Engineer: An isoleucine sits in a loop flanked by acidic residues on our target, methylated-DNA--[protein]-cysteine S-methyltransferase from Betaproteobacteria.

The target sequence is: MAKHEKKYQARMSAPFAVLGIRTEEDWLTEIDYLPINTLLQKPDTPLAKEVCAQLRAYLLDPKFIFDLSLHISGTVHQRRVWQKIQEVPSGQTSSYAEIATVIHSAPRAVGRACGANKIPIIIPCHRIIAKDGGLGGFMNASEGNPLEIKRWLLKHESI

The starting minibinder is: ELSPAEEEKVRAALRRHGNPNLERLEDRMRGMSPPEAARRLRRAKRKLLIQAAWLFRRLGFGPAAQRRLRAEFRRALRAIARRHGLPPRVVR

Co-folded model of the target and the binder:
């Protein structure tokens, strides 16, 4: 399953990256942060077009609420973390410690699950920060500045 | 029972955090077939209620105010369903 070149159904521009979008059948499965100079790719399926449309709506309005079918592979623990993250609305944050308490886990384990998030932005791991206000870690983007992307998203949401 | 100050806080929270999202949802449903609109409404309902519950708890609303807010959200979602020709049971 590990491939050096992923097949995307779209690659769309954002101020901080090119977003590589992977869909399978009726589900969104991955969003990758690609270098800003990556060649764009128009969506050619109804689902890929809808994903792009919603991402653009969010880029224009940070309060936009995504409405997409997601398919996310992960451990039971990872899926619990990702479910709790989705409860945090735009303009708000939670901490790794707060999430860990709610699901009976540990902050470092929550941080690792956030780093494994395959669908960032839509599963808003950028809204999870350290209890002292520090950003903590962020997604392993393919290239670029992961913490800079997190700062951009938080600023976009007026945090 | 809510005091007048609590009532105003509930109304303000609905205006600021609820009504715009309900309006965005309805805008996106325009032009959809009834089955598509129903699927969108059900999915959005779950997300809206979950995020509203998180936020209202963080804002310190007590149980009575939270019940009022949830009831108002469900009532508004049912009204949206009716305007789009969907049965109210789409919003339970």
């Amino acid at each position: 399953m590990a491939k050096h070149e992923k097949k995307y159904q779209a690659r769309m521009s954002a101020p901080f990256a090119v977003l590589g979008i992977r869909t399978e059948e009726d589900w969104l499965t991955e969003i990758d942060y690609l270098p800003i100079n990556t060649l764009l790719q128009k969506p050619d399926t109804p689902l890929a077009k809808e994903v792009c449309a919603q991402l653009r709506a969010y880029l224009l309005d940070p309060k936009f609420i995504f409405d997409l079918s997601l398919h996310i592979s992960g451990t039971v623990h990872q899926r619990r973390v990702w479910q709790k993250i989705q409860e945090v609305p735009s303009g708000q944050t939670s901490s790794y410690a707060e999430i860990a308490t709610v699901i009976h886990s540990a902050p470092r384990a929550v941080g690792r699950a956030c780093g494994a998030n395959k669908i960032p932005i839509i599963i808003p791991c950028h809204r999870i920060i350290a209890k002292d206000g520090g950003l903590g870690g962020f997604m392993n983007a393919s290239e670029g500045n992961p913490l800079e992307i997190k700062r951009w998203l938080l600023k976009h949401e007026s945090i | 029972e809510l005091s007048p100050a609590e009532e105003e806080k509930v109304r303000a929270a609905l205006r600021r955090h609820g009504n715009p999202n309900l309006e965005r949802l309805e805008d996106r449903m325009r032009g959809m077939s009834p089955p598509e609109a129903a699927r969108r409404l059900r999915r959005a309902k779950r997300k809206l209620l979950i995020q509203a519950a998180w936020l209202f708890r963080r804002l310190g609303f007590g149980p009575a105010a939270q019940r009022r807010l949830r009831a108002e959200f469900r009532r508004a979602l049912r009204a949206i369903a009716r305007r789009h020709g969907l049965p109210p049971r789409v919003v339970r």

How do they meet?

Analyst: That isoleucine is target I65, touched by binder N21, K47 and L48. Binder arginines pair with target E50, D61, D67 and E98, while binder helix 3 lies across target residues 86 to 93. All structures and binding effects here are model predictions, so experiments might disagree.

Engineer: Call the best design so far the template. What does the first trial, L48I, do?

Analyst: Computed binding goes up. The helix 3 leucine rests against target I65, whereas isoleucine only grazes it, so the contacts don't explain the gain. I48 enters the template.

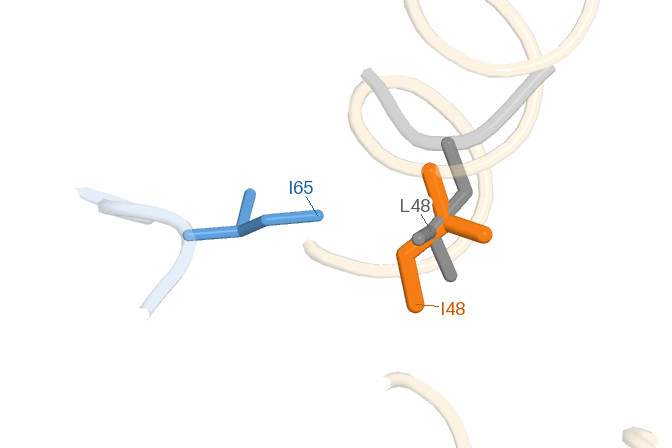
L48I beside target I65, with the old side chain gray, the new one orange and target residues blue. Throughout, dashed lines are the polar contacts of just the one model drawn; the text follows the consensus of the predictions, so the two can differ.

Engineer: What about G62S with L77F?

Analyst: The pair is predicted to bind better, and both are kept. Neither binder position, 62 in a loop or 77 in helix 4, touches the target steadily before or after. They may help the binder's own fold, but their effects can't be separated.

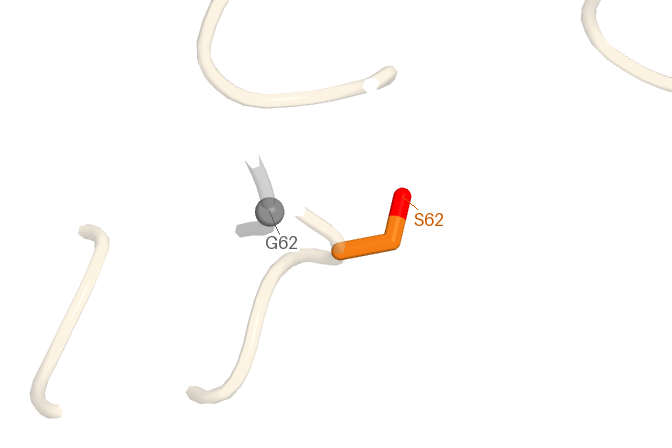
G62S, with no target residue close enough to draw.

Engineer: And R24W with R58Q?

Analyst: Computed binding goes down sharply. In helix 2, tryptophan trades R24's salt bridge with target D61 for packing against target E50, Q54 and F64. In helix 3, R58 bridges to target E98 and hydrogen-bonds to target T93's backbone, while the shorter, neutral glutamine holds nothing steadily. Either mutation could be responsible.

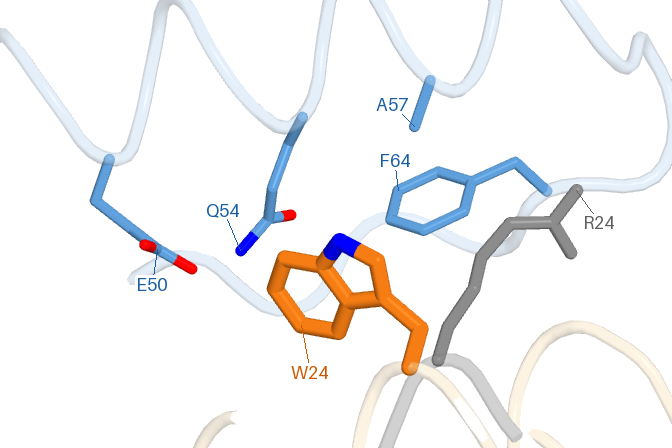
R24W near target E50, Q54, A57 and F64, with the old binder laid onto the new pose.

Engineer: How does A44V fare?

Analyst: Computed binding is about level, so the template stays. Valine in helix 3 settles against target D67, which alanine only brushes. Binder N21 gains backbone hydrogen bonds and binder R28 leaves target F64, with no net benefit.

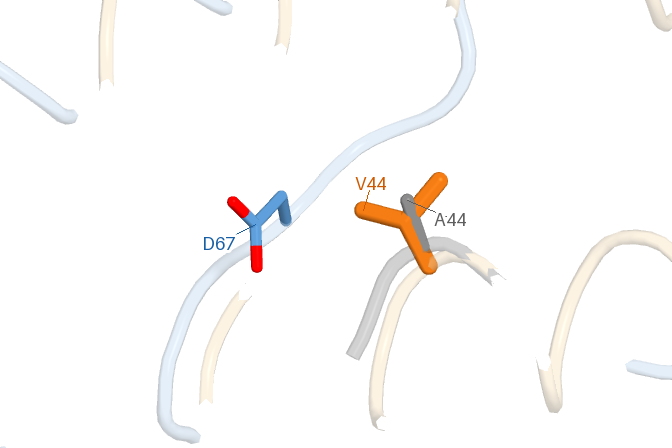
A44V beside target D67.

Engineer: Next, R43K with L55S?

Analyst: That design is predicted to bind far worse. Lysine forms a salt bridge with target D67, which R43 only leans on, and serine replaces leucine's packing on target Q92 with a hydrogen bond. Binder R40 also loses its bridge to target E50. The new polar contacts may not repay those losses.

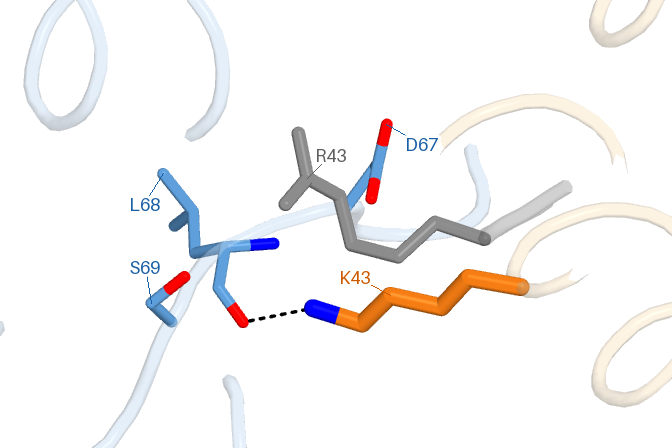
R43K near target D67, L68 and S69.

Engineer: What happens with W54T and R58S?

Analyst: Computed binding goes down a long way. The broad ring of binder W54 covers target E87, V88, P89 and Q92, but threonine reaches only P89. Serine bonds to target Q92 in place of R58's links to T93 and E98. Both small side chains probably leave too much uncovered.

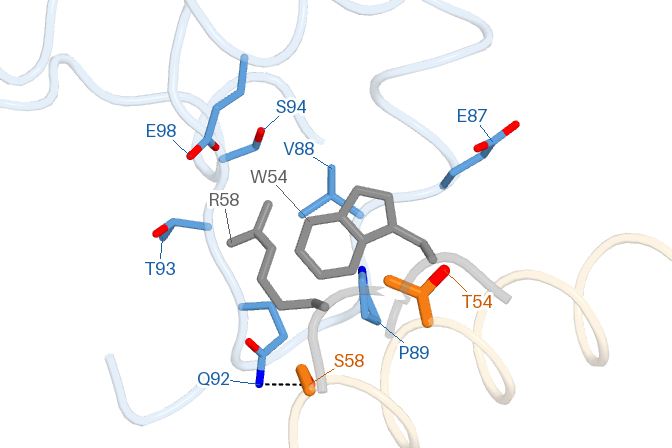
W54T and R58S near target E87, V88, P89, Q92, T93 and E98.

Engineer: And R24Q with L55F?

Analyst: They are predicted to bind much worse, and no reliable bound arrangement emerges. Glutamine removes the charge facing target D61, and phenylalanine adds bulk where leucine meets target Q92. The cause remains unresolved.

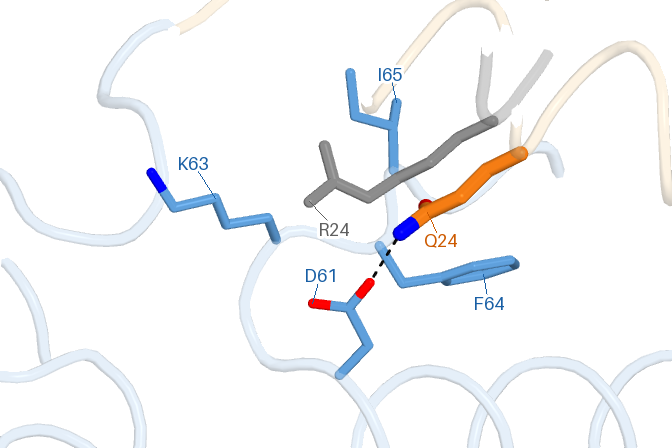
R24Q near target D61, K63, F64 and I65.

Engineer: What does R24E do alone?

Analyst: Computed binding goes down steeply. Glutamate lies against target F64, giving up arginine's contacts with target D61 and K63, and binder N21 slips off target I65. A negative charge near D61 plausibly causes repulsion.

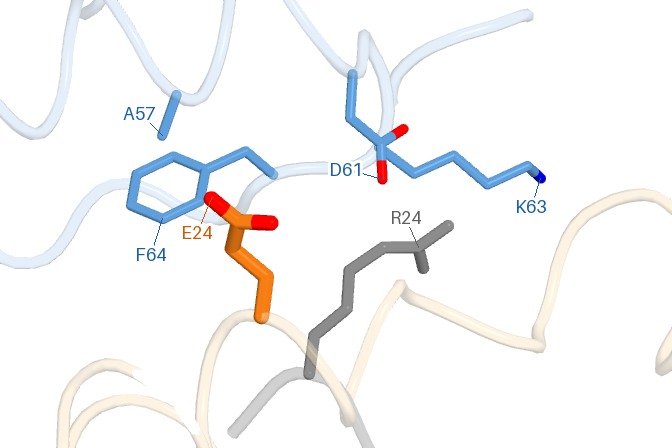
R24E near target A57, D61, K63 and F64.

Engineer: How about F73L?

Analyst: Computed binding is essentially unchanged. Neither side chain at this helix 4 position has a lasting target contact, and the template keeps phenylalanine.

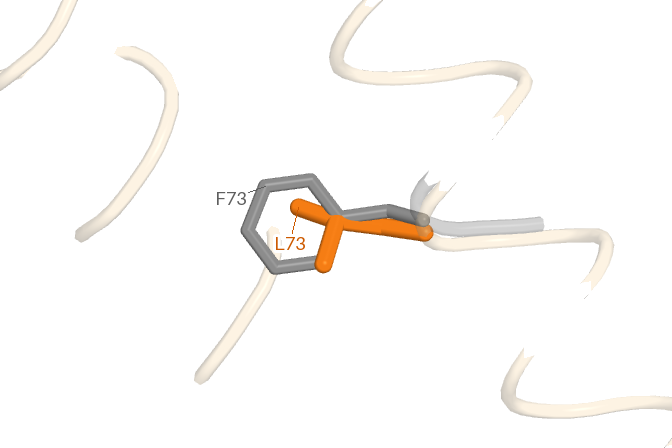
F73L, with no target residue within drawing distance.

Engineer: And Q51A?

Analyst: It is predicted to bind far worse, with no dependable placement on the target. Binder Q51, in helix 3, hydrogen-bonds to the backbone of target Q86 and nestles against E87 and P89. Alanine lacks both the reach and the amide, which suggests that this fit anchors the helix.

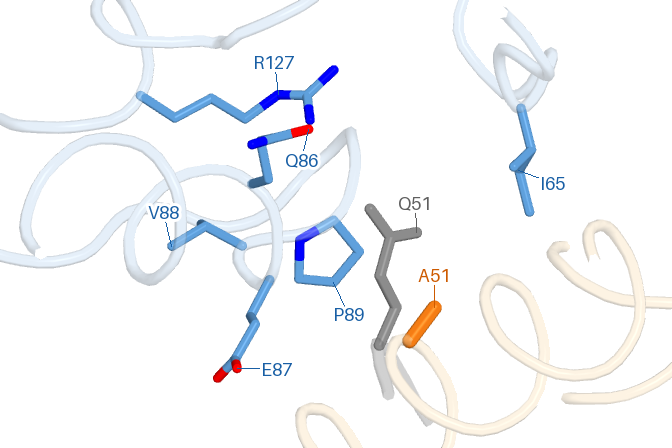
Q51A near target I65, Q86, E87, V88, P89 and R127.

Engineer: What comes of R28K with L55I?

Analyst: Computed binding goes down heavily. Lysine keeps R28's salt bridge with target E50 but loses target F64. Isoleucine contacts target P89 instead of Q92, and binder Q51 comes off target E87. Shape may matter even when charge and hydrophobicity are preserved.

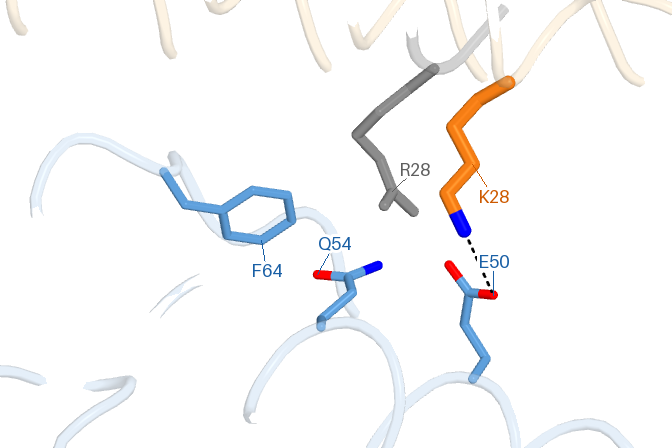
R28K near target E50, Q54 and F64.

Engineer: And R28N with I50L?

Analyst: This variant is predicted to bind worse. Asparagine loses the bridge to target E50 and scarcely reaches F64, while leucine at binder position 50 still rests on target E87. That points toward R28N, though this trial doesn't isolate it.

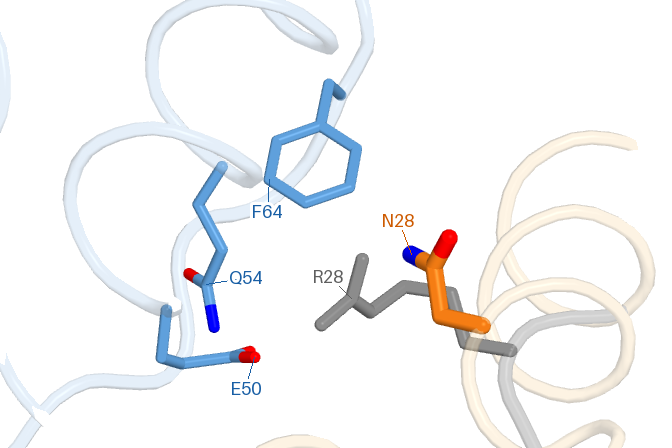
R28N near target E50, Q54 and F64.

Engineer: What about R58E?

Analyst: Computed binding goes down greatly, and the binder's position becomes uncertain. The mutation puts an acid where arginine pairs with target E98, probably turning attraction into repulsion. It fits the earlier losses in trials that remove this arginine.

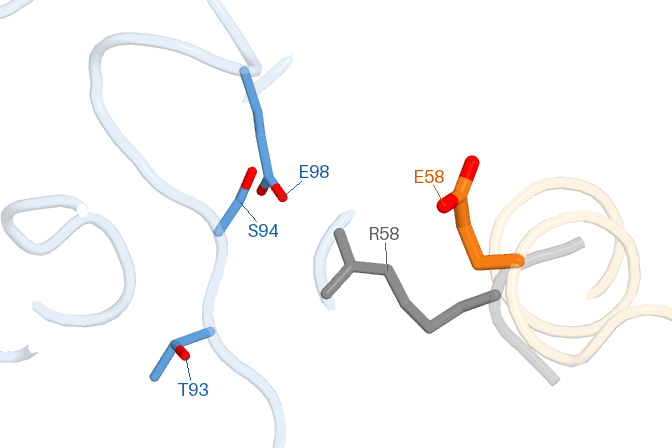
R58E near target T93, S94 and E98, with the variant laid onto the earlier design's pose.

Engineer: Then N21E with R58Y?

Analyst: The combination is predicted to bind much worse, with no trustworthy complex. Glutamate brings charge to helix 2 beside hydrophobic target I65, and tyrosine cannot form a salt bridge with target E98. Either could hurt.

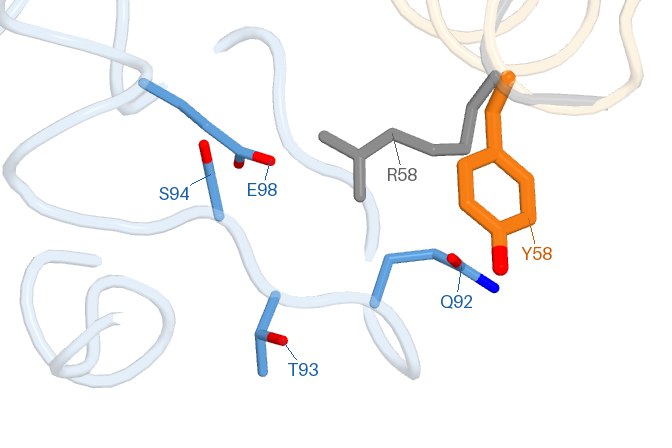
R58Y near target Q92, T93, S94 and E98, with the variant laid onto the earlier design's pose.

Engineer: How do H17F and A44V do together?

Analyst: Computed binding goes up, and both join the template. Histidine in helix 1 has no stable contact, but phenylalanine lies against target P89, and aromatic rings suit proline. Valine again meets target D67, while binder R16 gains contacts with target K63 and S90. Since A44V alone is neutral, H17F likely drives the gain, possibly with valine's help.

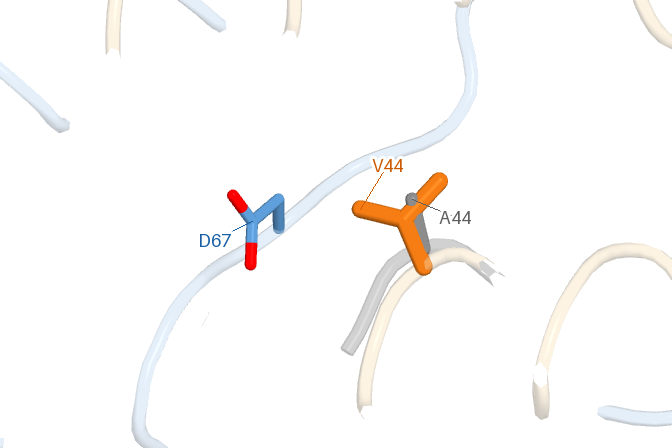
A44V next to target D67.

Engineer: What about R24N with R57K?

Analyst: Computed binding holds roughly steady, and the template stays. Asparagine keeps R24's contact with target F64 but drops the D61 salt bridge, while lysine drops R57's bridge to target E87. Both bridges appear dispensable here, so R24E's penalty may come mainly from its negative charge.

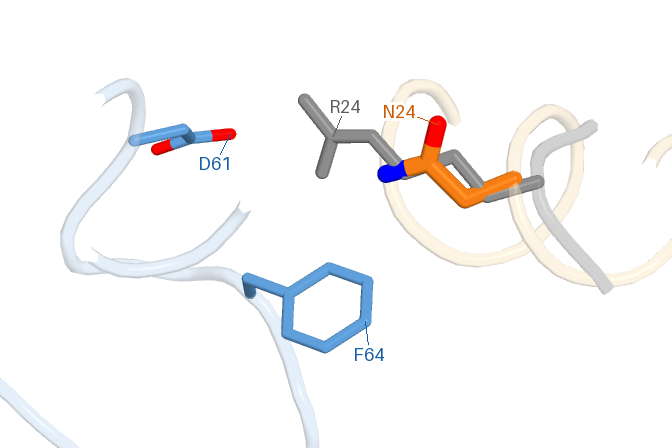
R24N near target D61 and F64.

Engineer: And N21P with R40K?

Analyst: They are predicted to bind far worse. In this template, binder N21 hydrogen-bonds to the backbone of target K63 and I65 and packs against F64 and I65. Proline merely skims K63 and may distort helix 2. Lysine retains R40's hold on target D67 but loses E50, and binder R43 releases target L68 and S69. Neither mutation can be blamed alone.

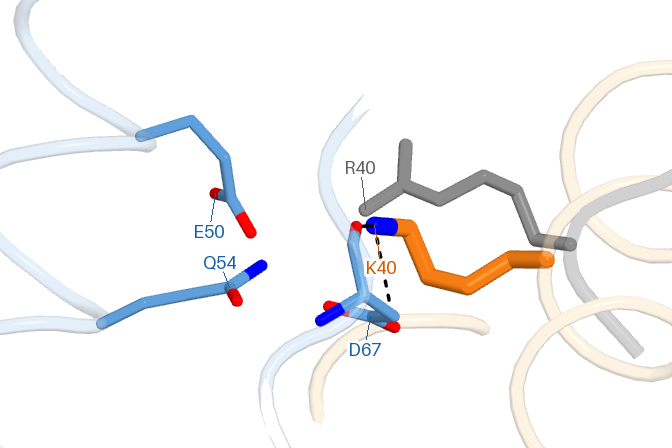
R40K near target E50, Q54 and D67.

Engineer: Which design comes out best?

Analyst: The one carrying H17F, A44V, L48I, G62S and L77F. It is predicted to bind far better than the start, with a confidently modelled interface.

Its sequence is: ELSPAEEEKVRAALRRFGNPNLERLEDRMRGMSPPEAARRLRRVKRKILIQAAWLFRRLGFSPAAQRRLRAEFRRAFRAIARRHGLPPRVVR

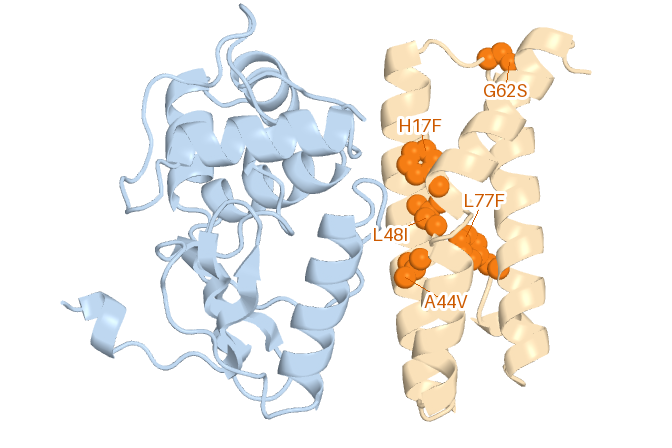
The final complex, with the target pale blue, the binder pale orange and side chains that differ from the start as orange spheres.

Engineer: So what does this target want from a binder?

Analyst: The predictions favor glutamine at binder position 51 against target Q86's backbone, and arginine at 58 facing target E98. They also favor an aromatic ring at 17 on target P89 and isoleucine at 48 beside target I65.

Paired mutations suggest, less firmly, keeping binder W54 and L55 over the loop holding target P89 and Q92, binder N21 along the backbone around target I65, and binder R28, R40 and R43 around target D67 and E50. Avoid acids at binder positions 24 and 58, and avoid trimming Q51. Be wary even of conservative swaps, since the modelled interface seems to depend on reach and shape as well as charge.